The binder covered a largely helical, hydrophobic surface of the SKP1-like protein from Dioscorea zingiberensis, with polar and charged side chains around its edges. It was a 68-residue minibinder made of two helices joined by an acidic loop.

Target sequence: MVGVKKKMVTLVSSDGVEFVVEKRVAEQSLFIKNALNEGGVEEKVMIPIPKVTSDTLSSVLEYCEKHASATEFQENEIEEWDKEYIEKADLDLLYYLLQASYSMSIMGLMELGAKKVASLIRGKSPQEIRELFNIKNDFTPEQEEEIRREMQWNYE

Starting binder sequence: MSAEERLELLRVALKILKGLKEFIEEDEEEEEEDESPEEKIFKKKFKKLIEKLLELVEEILEEIEEEQ

This is the structural model for those sequences.
Amino acid sequence: MVGVKKKMVTLVSSDGVEFVVEKRVAEQSLFIKNALNEGGVEEKVMIPIPKVTSDTLSSVLEYCEKHASATEFQENEIEEWDKEYIEKADLDLLYYLLQASYSMSIMGLMELGAKKVASLIRGKSPQEIRELFNIKNDFTPEQEEEIRREMQWNYE
Amino acid sequence: MSAEERLELLRVALKILKGLKEFIEEDEEEEEEDESPEEKIFKKKFKKLIEKLLELVEEILEEIEEEQ
């Protein structure tokens, strides 16, 4: 009897570096998911990732790996991880992560990066940001007013 | 936060957003025929988001300049 086998794929960055990852990690990207579906289930094992350098792809895959395992963590643990992940990125990396999220079509990474950019703008309410991303609003009107007041106080 | 610090953060946001807009526009000129419908929808939403954020930053910068 053949045991359960994890499917692996090889991603090739724009500067030619190979990354071997589990298929479930890579499929956090709609670009990769589409490429794997068109290649069938057989031997398509190398997927070039245009416009994403190895340094950027390494950071993208860190995000994808954490989120592919999200069912193993509580939601607050993932949210705290995301906060730390994006806050440790310098501004150059933030820009390249947003480019990569576009090229690889990674919704969660796009939203995370865009929230970071919105924080640089300051004064933008959490509700306005959620509406831009079409995210369900989890706050009551009273909670939103409290957050808005806090953002104005920090601005002063 | 000082006015200078706020202006610096807004300038950074503007630089990032303008760079992303140019990156998206260059990608649109290359147009990939094997993009899935889901990828095309994602990219349109991404572009609209960047444009809205860019408009917001520009409006805020204009307000700050008028206060001088």

All structures and binding outcomes described here were computed, and none was measured.

In the starting model, binder F23, I24, D27, F42, K43 and F46 gathered around target Y102, while binder L10, A13, L53, L56 and V57 surrounded target I121. Acidic binder residues reached target K51 and N34. Each trial applied substitutions to the current lead, the best design up to that point, beginning with the starting sequence.

## Trial 1: E39Y

E39Y, in the second helix, underperformed the starting design in silico by a wide margin. The glutamate had rested against target L30 and hydrogen-bonded to target N34, whereas the variant had no reliable bound arrangement. A bulky ring may have been a poor fit for this partly polar site.

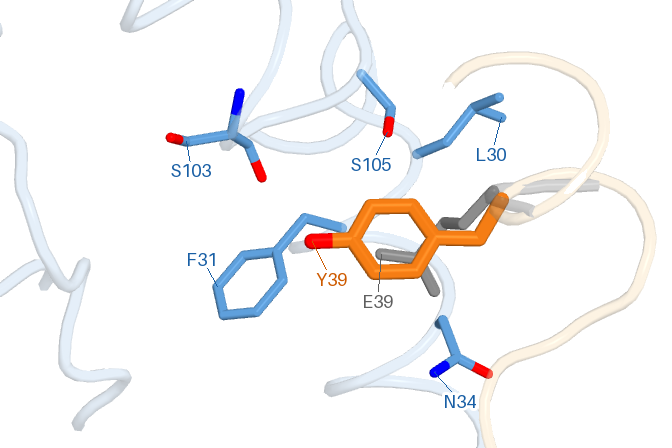
E39Y overlaid on the earlier pose, with the old side chain in gray, the new one in orange and target residues, including L30, F31 and N34, in blue. In every panel, a dashed line is a polar contact in that particular model; a bond that most other predictions lack is treated as absent in the text.

## Trial 2: F23L

With F23L in the first helix, the design greatly underperformed in silico. The phenylalanine had lain against target K51, Q99 and Y102, and the leucine variant could not be placed with confidence. Leucine is also hydrophobic, so the ring's size or flat face probably mattered.

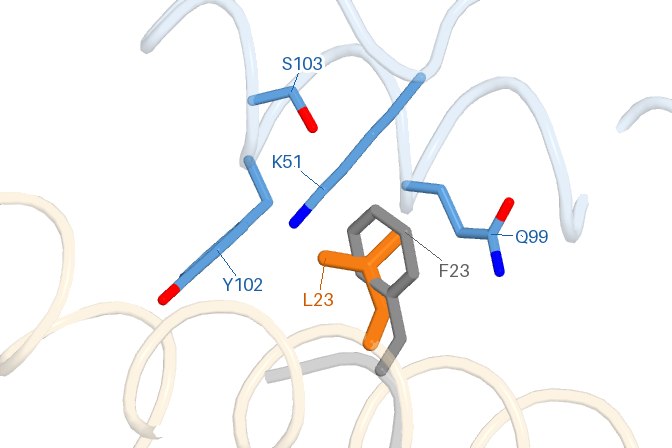
F23L overlaid on the earlier pose, beside target K51, Q99 and Y102.

## Trial 3: L10Y

The first-helix substitution L10Y underperformed the current lead in silico. Tyrosine kept the leucine's contact with target I121 and added a hydrogen bond to the backbone of target R122. Binder L49 also reached target M110, and binder I60 reached target K124. These gains did not explain the decline.

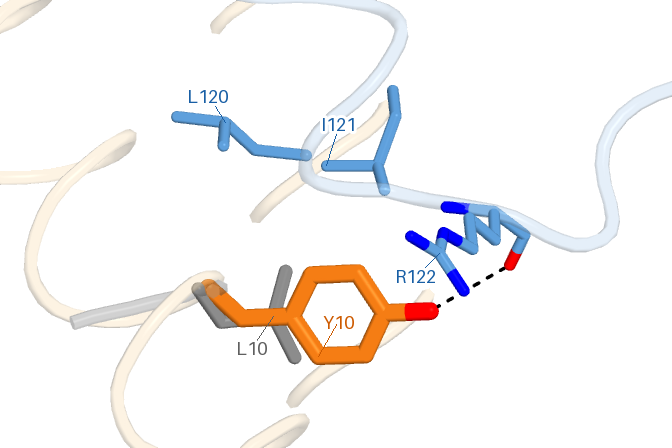
L10Y with target L120, I121 and R122.

## Trial 4: I24V, E39V and L53I

Together, I24V, E39V and L53I underperformed heavily in silico. Binder I24 had touched target Y102, E39 had met target L30 and N34, and L53 had covered target I121 and L132. No dependable pose emerged. Valine cannot make the glutamate's side-chain hydrogen bond, one possible cause that this combination did not isolate.

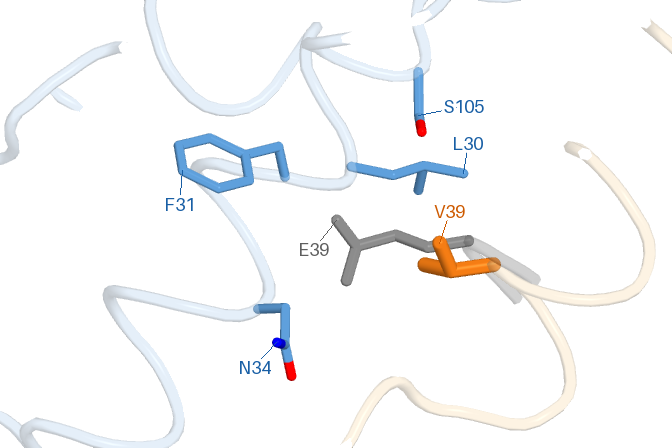
E39V overlaid on the earlier pose, near target L30, F31 and N34.

## Trial 5: D27S, E35M and K43E

The variant carrying D27S, E35M and K43E also greatly underperformed in silico. Binder D27 had formed a salt bridge with target K51 and a hydrogen bond to target Y102. Binder K43 had leaned on the same tyrosine, while E35 in the loop only grazed target N34. The variant's placement was uncertain, perhaps because a charge was removed and another reversed beside that tyrosine.

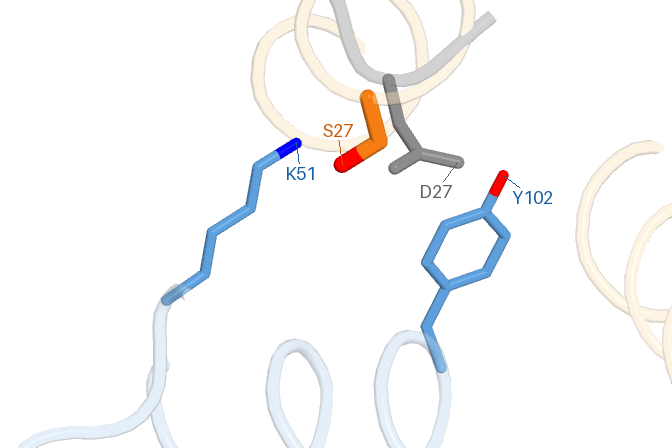
D27S overlaid on the earlier pose, with target K51 and Y102.

## Trial 6: E67A

E67A, near the end of the second helix, outperformed the starting design in silico and was carried forward in the current lead. The glutamate had made no lasting target contact, and the alanine only brushed target F133. Removing a charge near a hydrophobic residue may have helped, although so faint a contact was weak evidence.

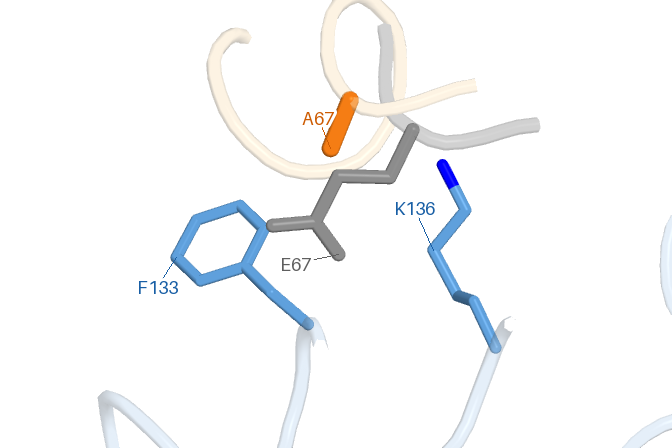
E67A with target F133 and K136, the old binder overlaid on the new pose.

## Trial 7: K15L

K15L roughly matched the current lead in silico and was not kept. Neither lysine nor leucine at this first-helix position engaged the target consistently, so the added hydrophobic surface presumably had no partner.

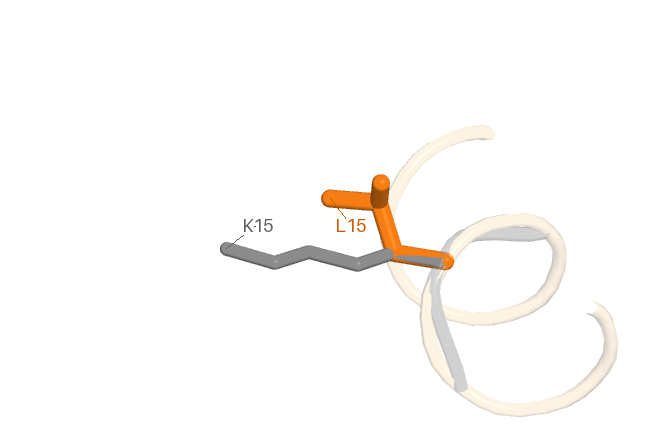
K15L, the old binder overlaid on the new pose, with no target residue near enough to draw.

## Trial 8: L17K, F23Y and E65Y

Combining L17K, F23Y and E65Y gave a design that underperformed severely in silico. Binder L17 had sat against target V117 and F23 against target K51, Q99 and Y102, while E65 had no regular partner. The variant lacked a trustworthy pose. A lysine in a hydrophobic contact was a plausible cause, as was an extra hydroxyl on the ring at 23, but their effects could not be separated.

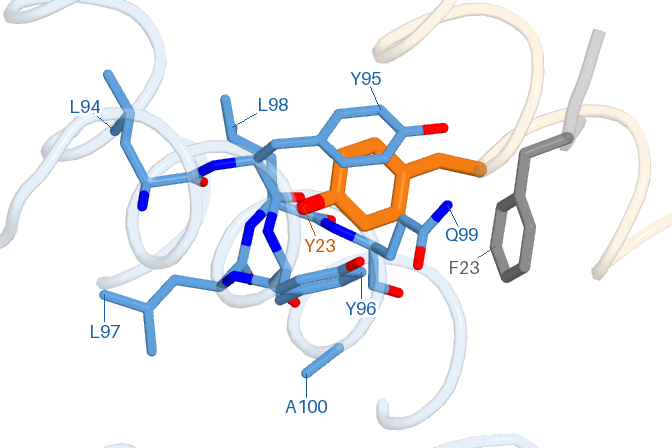
F23Y overlaid on the earlier pose, near target Y95, L98 and Q99.

## Trial 9: D27G

On its own, D27G underperformed the current lead by a large margin in silico. Glycine gave up the salt bridge to target K51, which it now scarcely reached, along with the hydrogen bond and packing to target Y102. A new contact between binder E39 and target F31 did not compensate. The lost interactions probably mattered, and glycine may also have loosened the first helix.

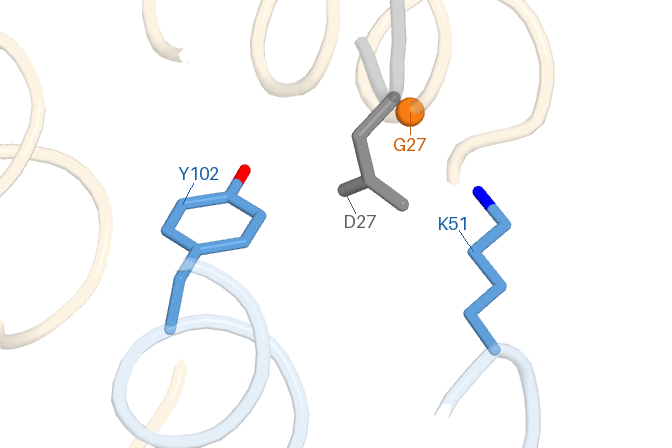
D27G with target K51 and Y102.

## Trial 10: L10F

L10F underperformed in silico. Phenylalanine met target I121 as leucine had, and binder L9 gained contact with target L120, so the contacts showed no obvious loss. Since tyrosine had also fallen short here, the position seemed to suit a smaller aliphatic side chain better than a ring.

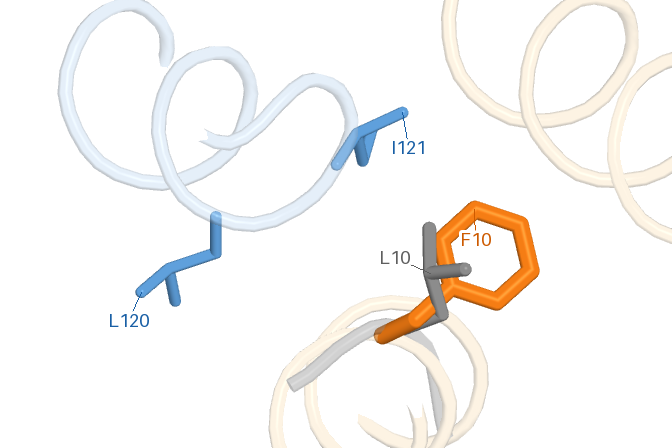
L10F with target L120 and I121, the old binder overlaid on the new pose.

## Trial 11: K43A, L53M and A67Q

The second-helix set K43A, L53M and A67Q strongly underperformed in silico. Alanine at 43 still touched target Y102. Methionine settled against target V117 and A118, where leucine in the current lead had only skimmed A114, A118 and I121. Glutamine at 67 lost the light touch on target F133, and binder L56 came away from target I121. Closer packing at one position may have disturbed its neighbors, but no single substitution could be blamed.

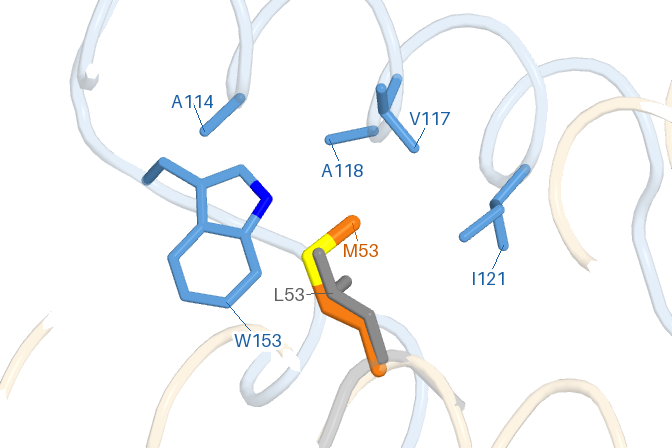
L53M with target A114, V117, A118 and I121, the old binder overlaid on the new pose.

## Trial 12: E28Q, K43V and A67Q

With E28Q, K43V and A67Q, the design again underperformed heavily in silico. Binder E28 had no stable partner, K43 had lain against target Y102, and A67 had brushed target F133. The variant could not be positioned reliably. Valine is shorter than lysine and less suited to a helix, which may have contributed.

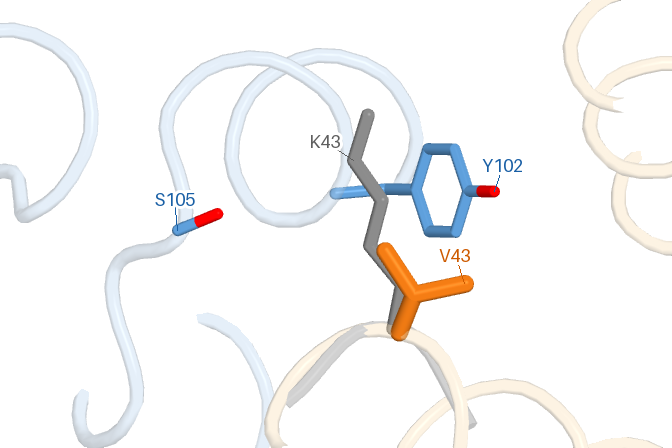
K43V overlaid on the earlier pose, with target Y102 and S105.

## Trial 13: L56E

L56E outperformed the current lead in silico and was carried forward alongside E67A. This second-helix position traded hydrophobic contact with target I121 for a salt bridge with target R122. It apparently lay at the rim of the hydrophobic patch, where a glutamate could pair with arginine while staying partly exposed to water.

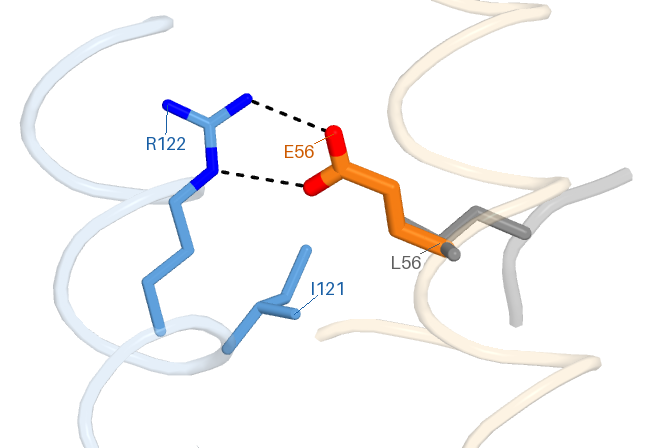
L56E with target I121 and R122.

## Trial 14: I24V

Tested alone, I24V performed about level with the current lead in silico and was not kept. Valine touched target Y102 just as isoleucine had, suggesting that the extra carbon was dispensable. This pointed to the other substitutions as likelier causes of the loss in trial 4.

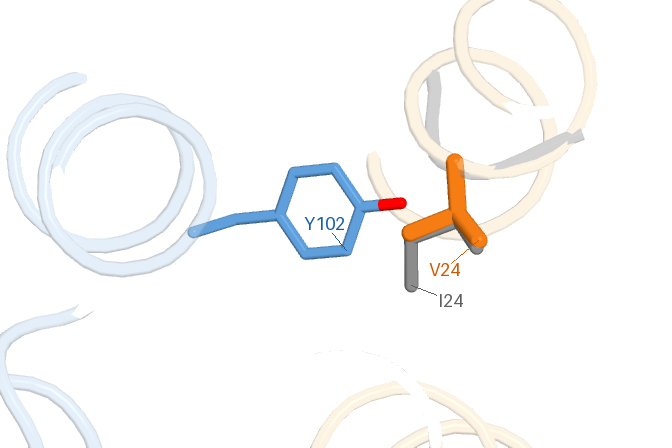
I24V with target Y102, the old binder overlaid on the new pose.

## Trial 15: I24K, E30W and E38L

I24K, E30W and E38L together underperformed by a wide margin in silico. Binder I24 had contacted target Y102, binder E30 had formed a salt bridge with target K51, and binder E38 had grazed target L30. No convincing pose was found. Removing acids and adding a lysine may have spoiled the charge match around target K51.

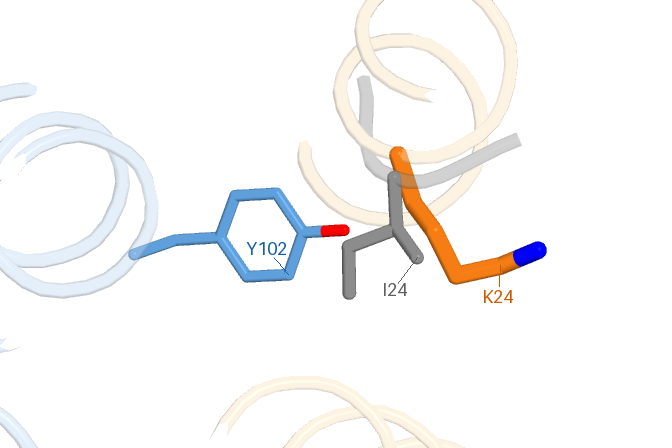
I24K overlaid on the earlier pose, beside target Y102.

## Trial 16: E56M, I60D and E65P

The combination of E56M, I60D and E65P greatly underperformed in silico, and the binder moved on the target. Methionine touched target I121 and R122 but could not keep the salt bridge. Aspartate at 60 only brushed target I121, whereas isoleucine had rested on target I129. Proline removed a salt bridge that E65 made with target R148 in the current lead, and may have distorted the second helix. Any of these could have contributed.

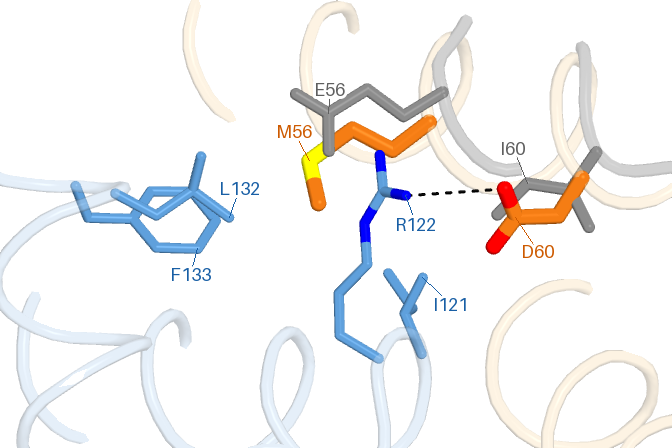
E56M and I60D with target I121, R122, L132 and F133, the old binder overlaid on the new pose.

## Trial 17: I24V, I50V and V57A

A design with I24V, I50V and V57A outperformed the current lead in silico, and all three substitutions were kept. Position 24 still met target Y102, 57 still met target I121, and 50 remained without a lasting contact. The binder shifted, bringing its E39 onto target F31, L49 onto target M151 and E56 onto target I121. Smaller side chains may have let the helices settle differently. I24V alone had been neutral, so the gain probably required at least one of the others.

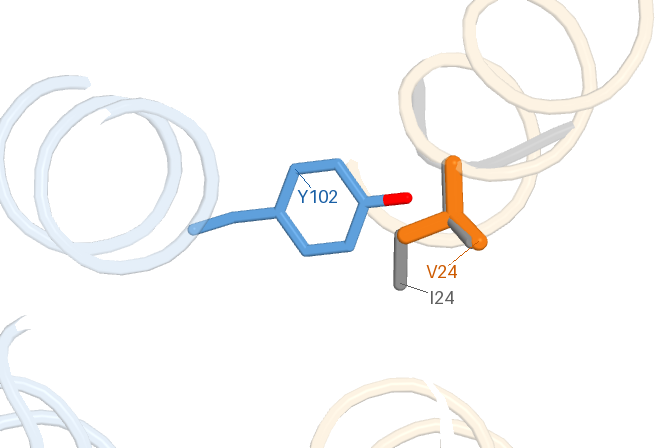
I24V beside target Y102, the old binder overlaid on the new pose.

## Trial 18: F23I, D34S and A57L

F23I, D34S and A57L underperformed severely in silico. Isoleucine kept contact with target Q99 and Y102 but lost K51. Serine in the loop lost the backbone hydrogen bond to target N34 and merely grazed target E38, while leucine at 57 stayed on target I121. As the pose changed, binder R6 gained a hydrogen bond to the backbone of target I121, and binder S36 gained one to target N34. However, binder D27 and E30 lost their salt bridges to target K51, and binder E39 left target F31. These losses probably outweighed the gains.

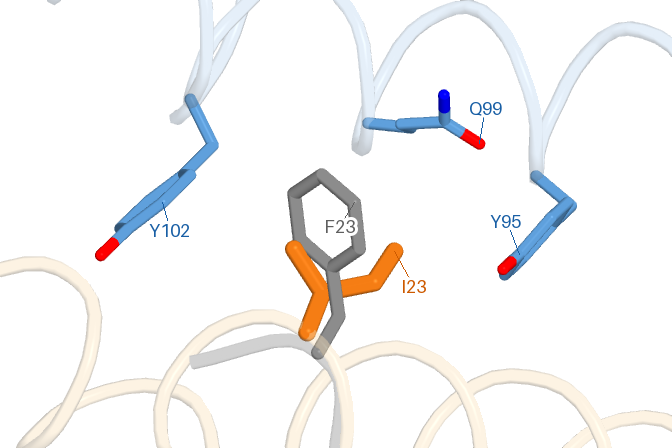
F23I with target Y95, Q99 and Y102, the old binder overlaid on the new pose.

## Trial 19: M1Q, F23S and A57D

With M1Q, F23S and A57D, the design underperformed the current lead by a large margin in silico. Binder M1 had touched target K124, F23 had spanned target K51, Q99 and Y102, and A57 had faced target I121. The variant had no reliable placement. Losing the ring and putting a charge against isoleucine could have weakened both main patches at once.

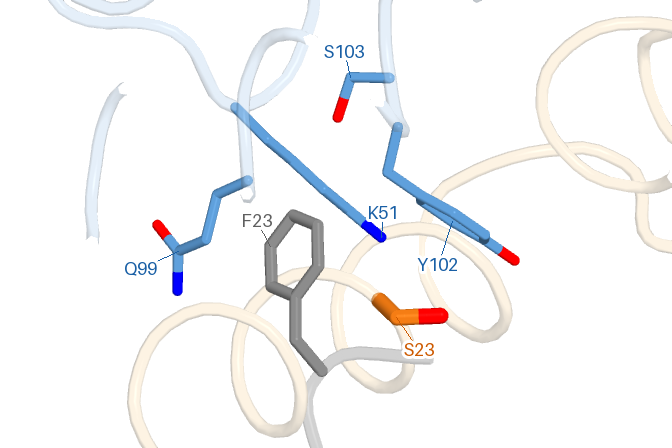
F23S overlaid on the earlier pose, near target K51, Q99 and Y102.

## The final design and what the predictions favored

The best design came from trial 17 and carried I24V, I50V, L56E, V57A and E67A. It far outperformed the starting design in silico, and its interface was predicted with confidence.

Final binder sequence: MSAEERLELLRVALKILKGLKEFVEEDEEEEEEDESPEEKIFKKKFKKLVEKLLEEAEEILEEIEEAQ

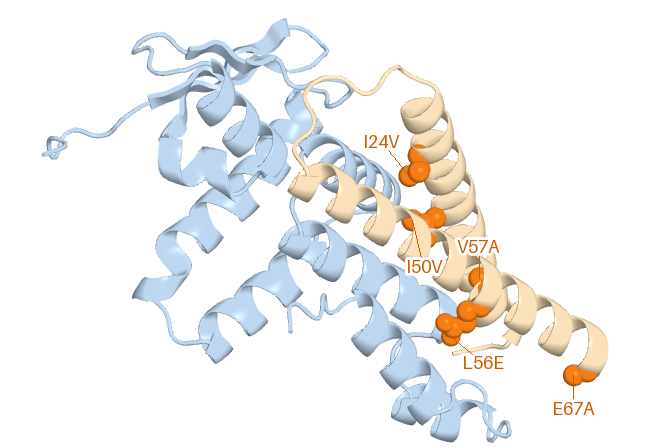
The final complex, with the target in pale blue, the binder in pale orange and side chains that differ from the start as orange spheres.

Around target Y102 and K51, the predictions favored aromatic packing flanked by acids: phenylalanine at binder position 23, valine or isoleucine at 24, and aspartate at 27. Glutamate was preferred at 39, beside target N34. Binder E30 and K43 supported this region, though they were changed only in combinations. Binder F42 and F46 lay across target Y102 and M110, and V12, I16 and L20 followed the target helix from L91 to Q99, but none of these was varied.

Around target V117 and I121, the favored design used aliphatic side chains, with leucine at binder positions 10, 17 and 53 and alanine at 57. At the margins, the predictions preferred glutamate at 56, facing target R122, and alanine at 67.

The clearest changes to avoid for predicted binding were leucine at 23, glycine at 27, tyrosine at 39 and an aromatic ring at 10. Combined substitutions also argued, less directly, against charges at hydrophobic contacts, proline in the second helix and the loss of acids facing target K51.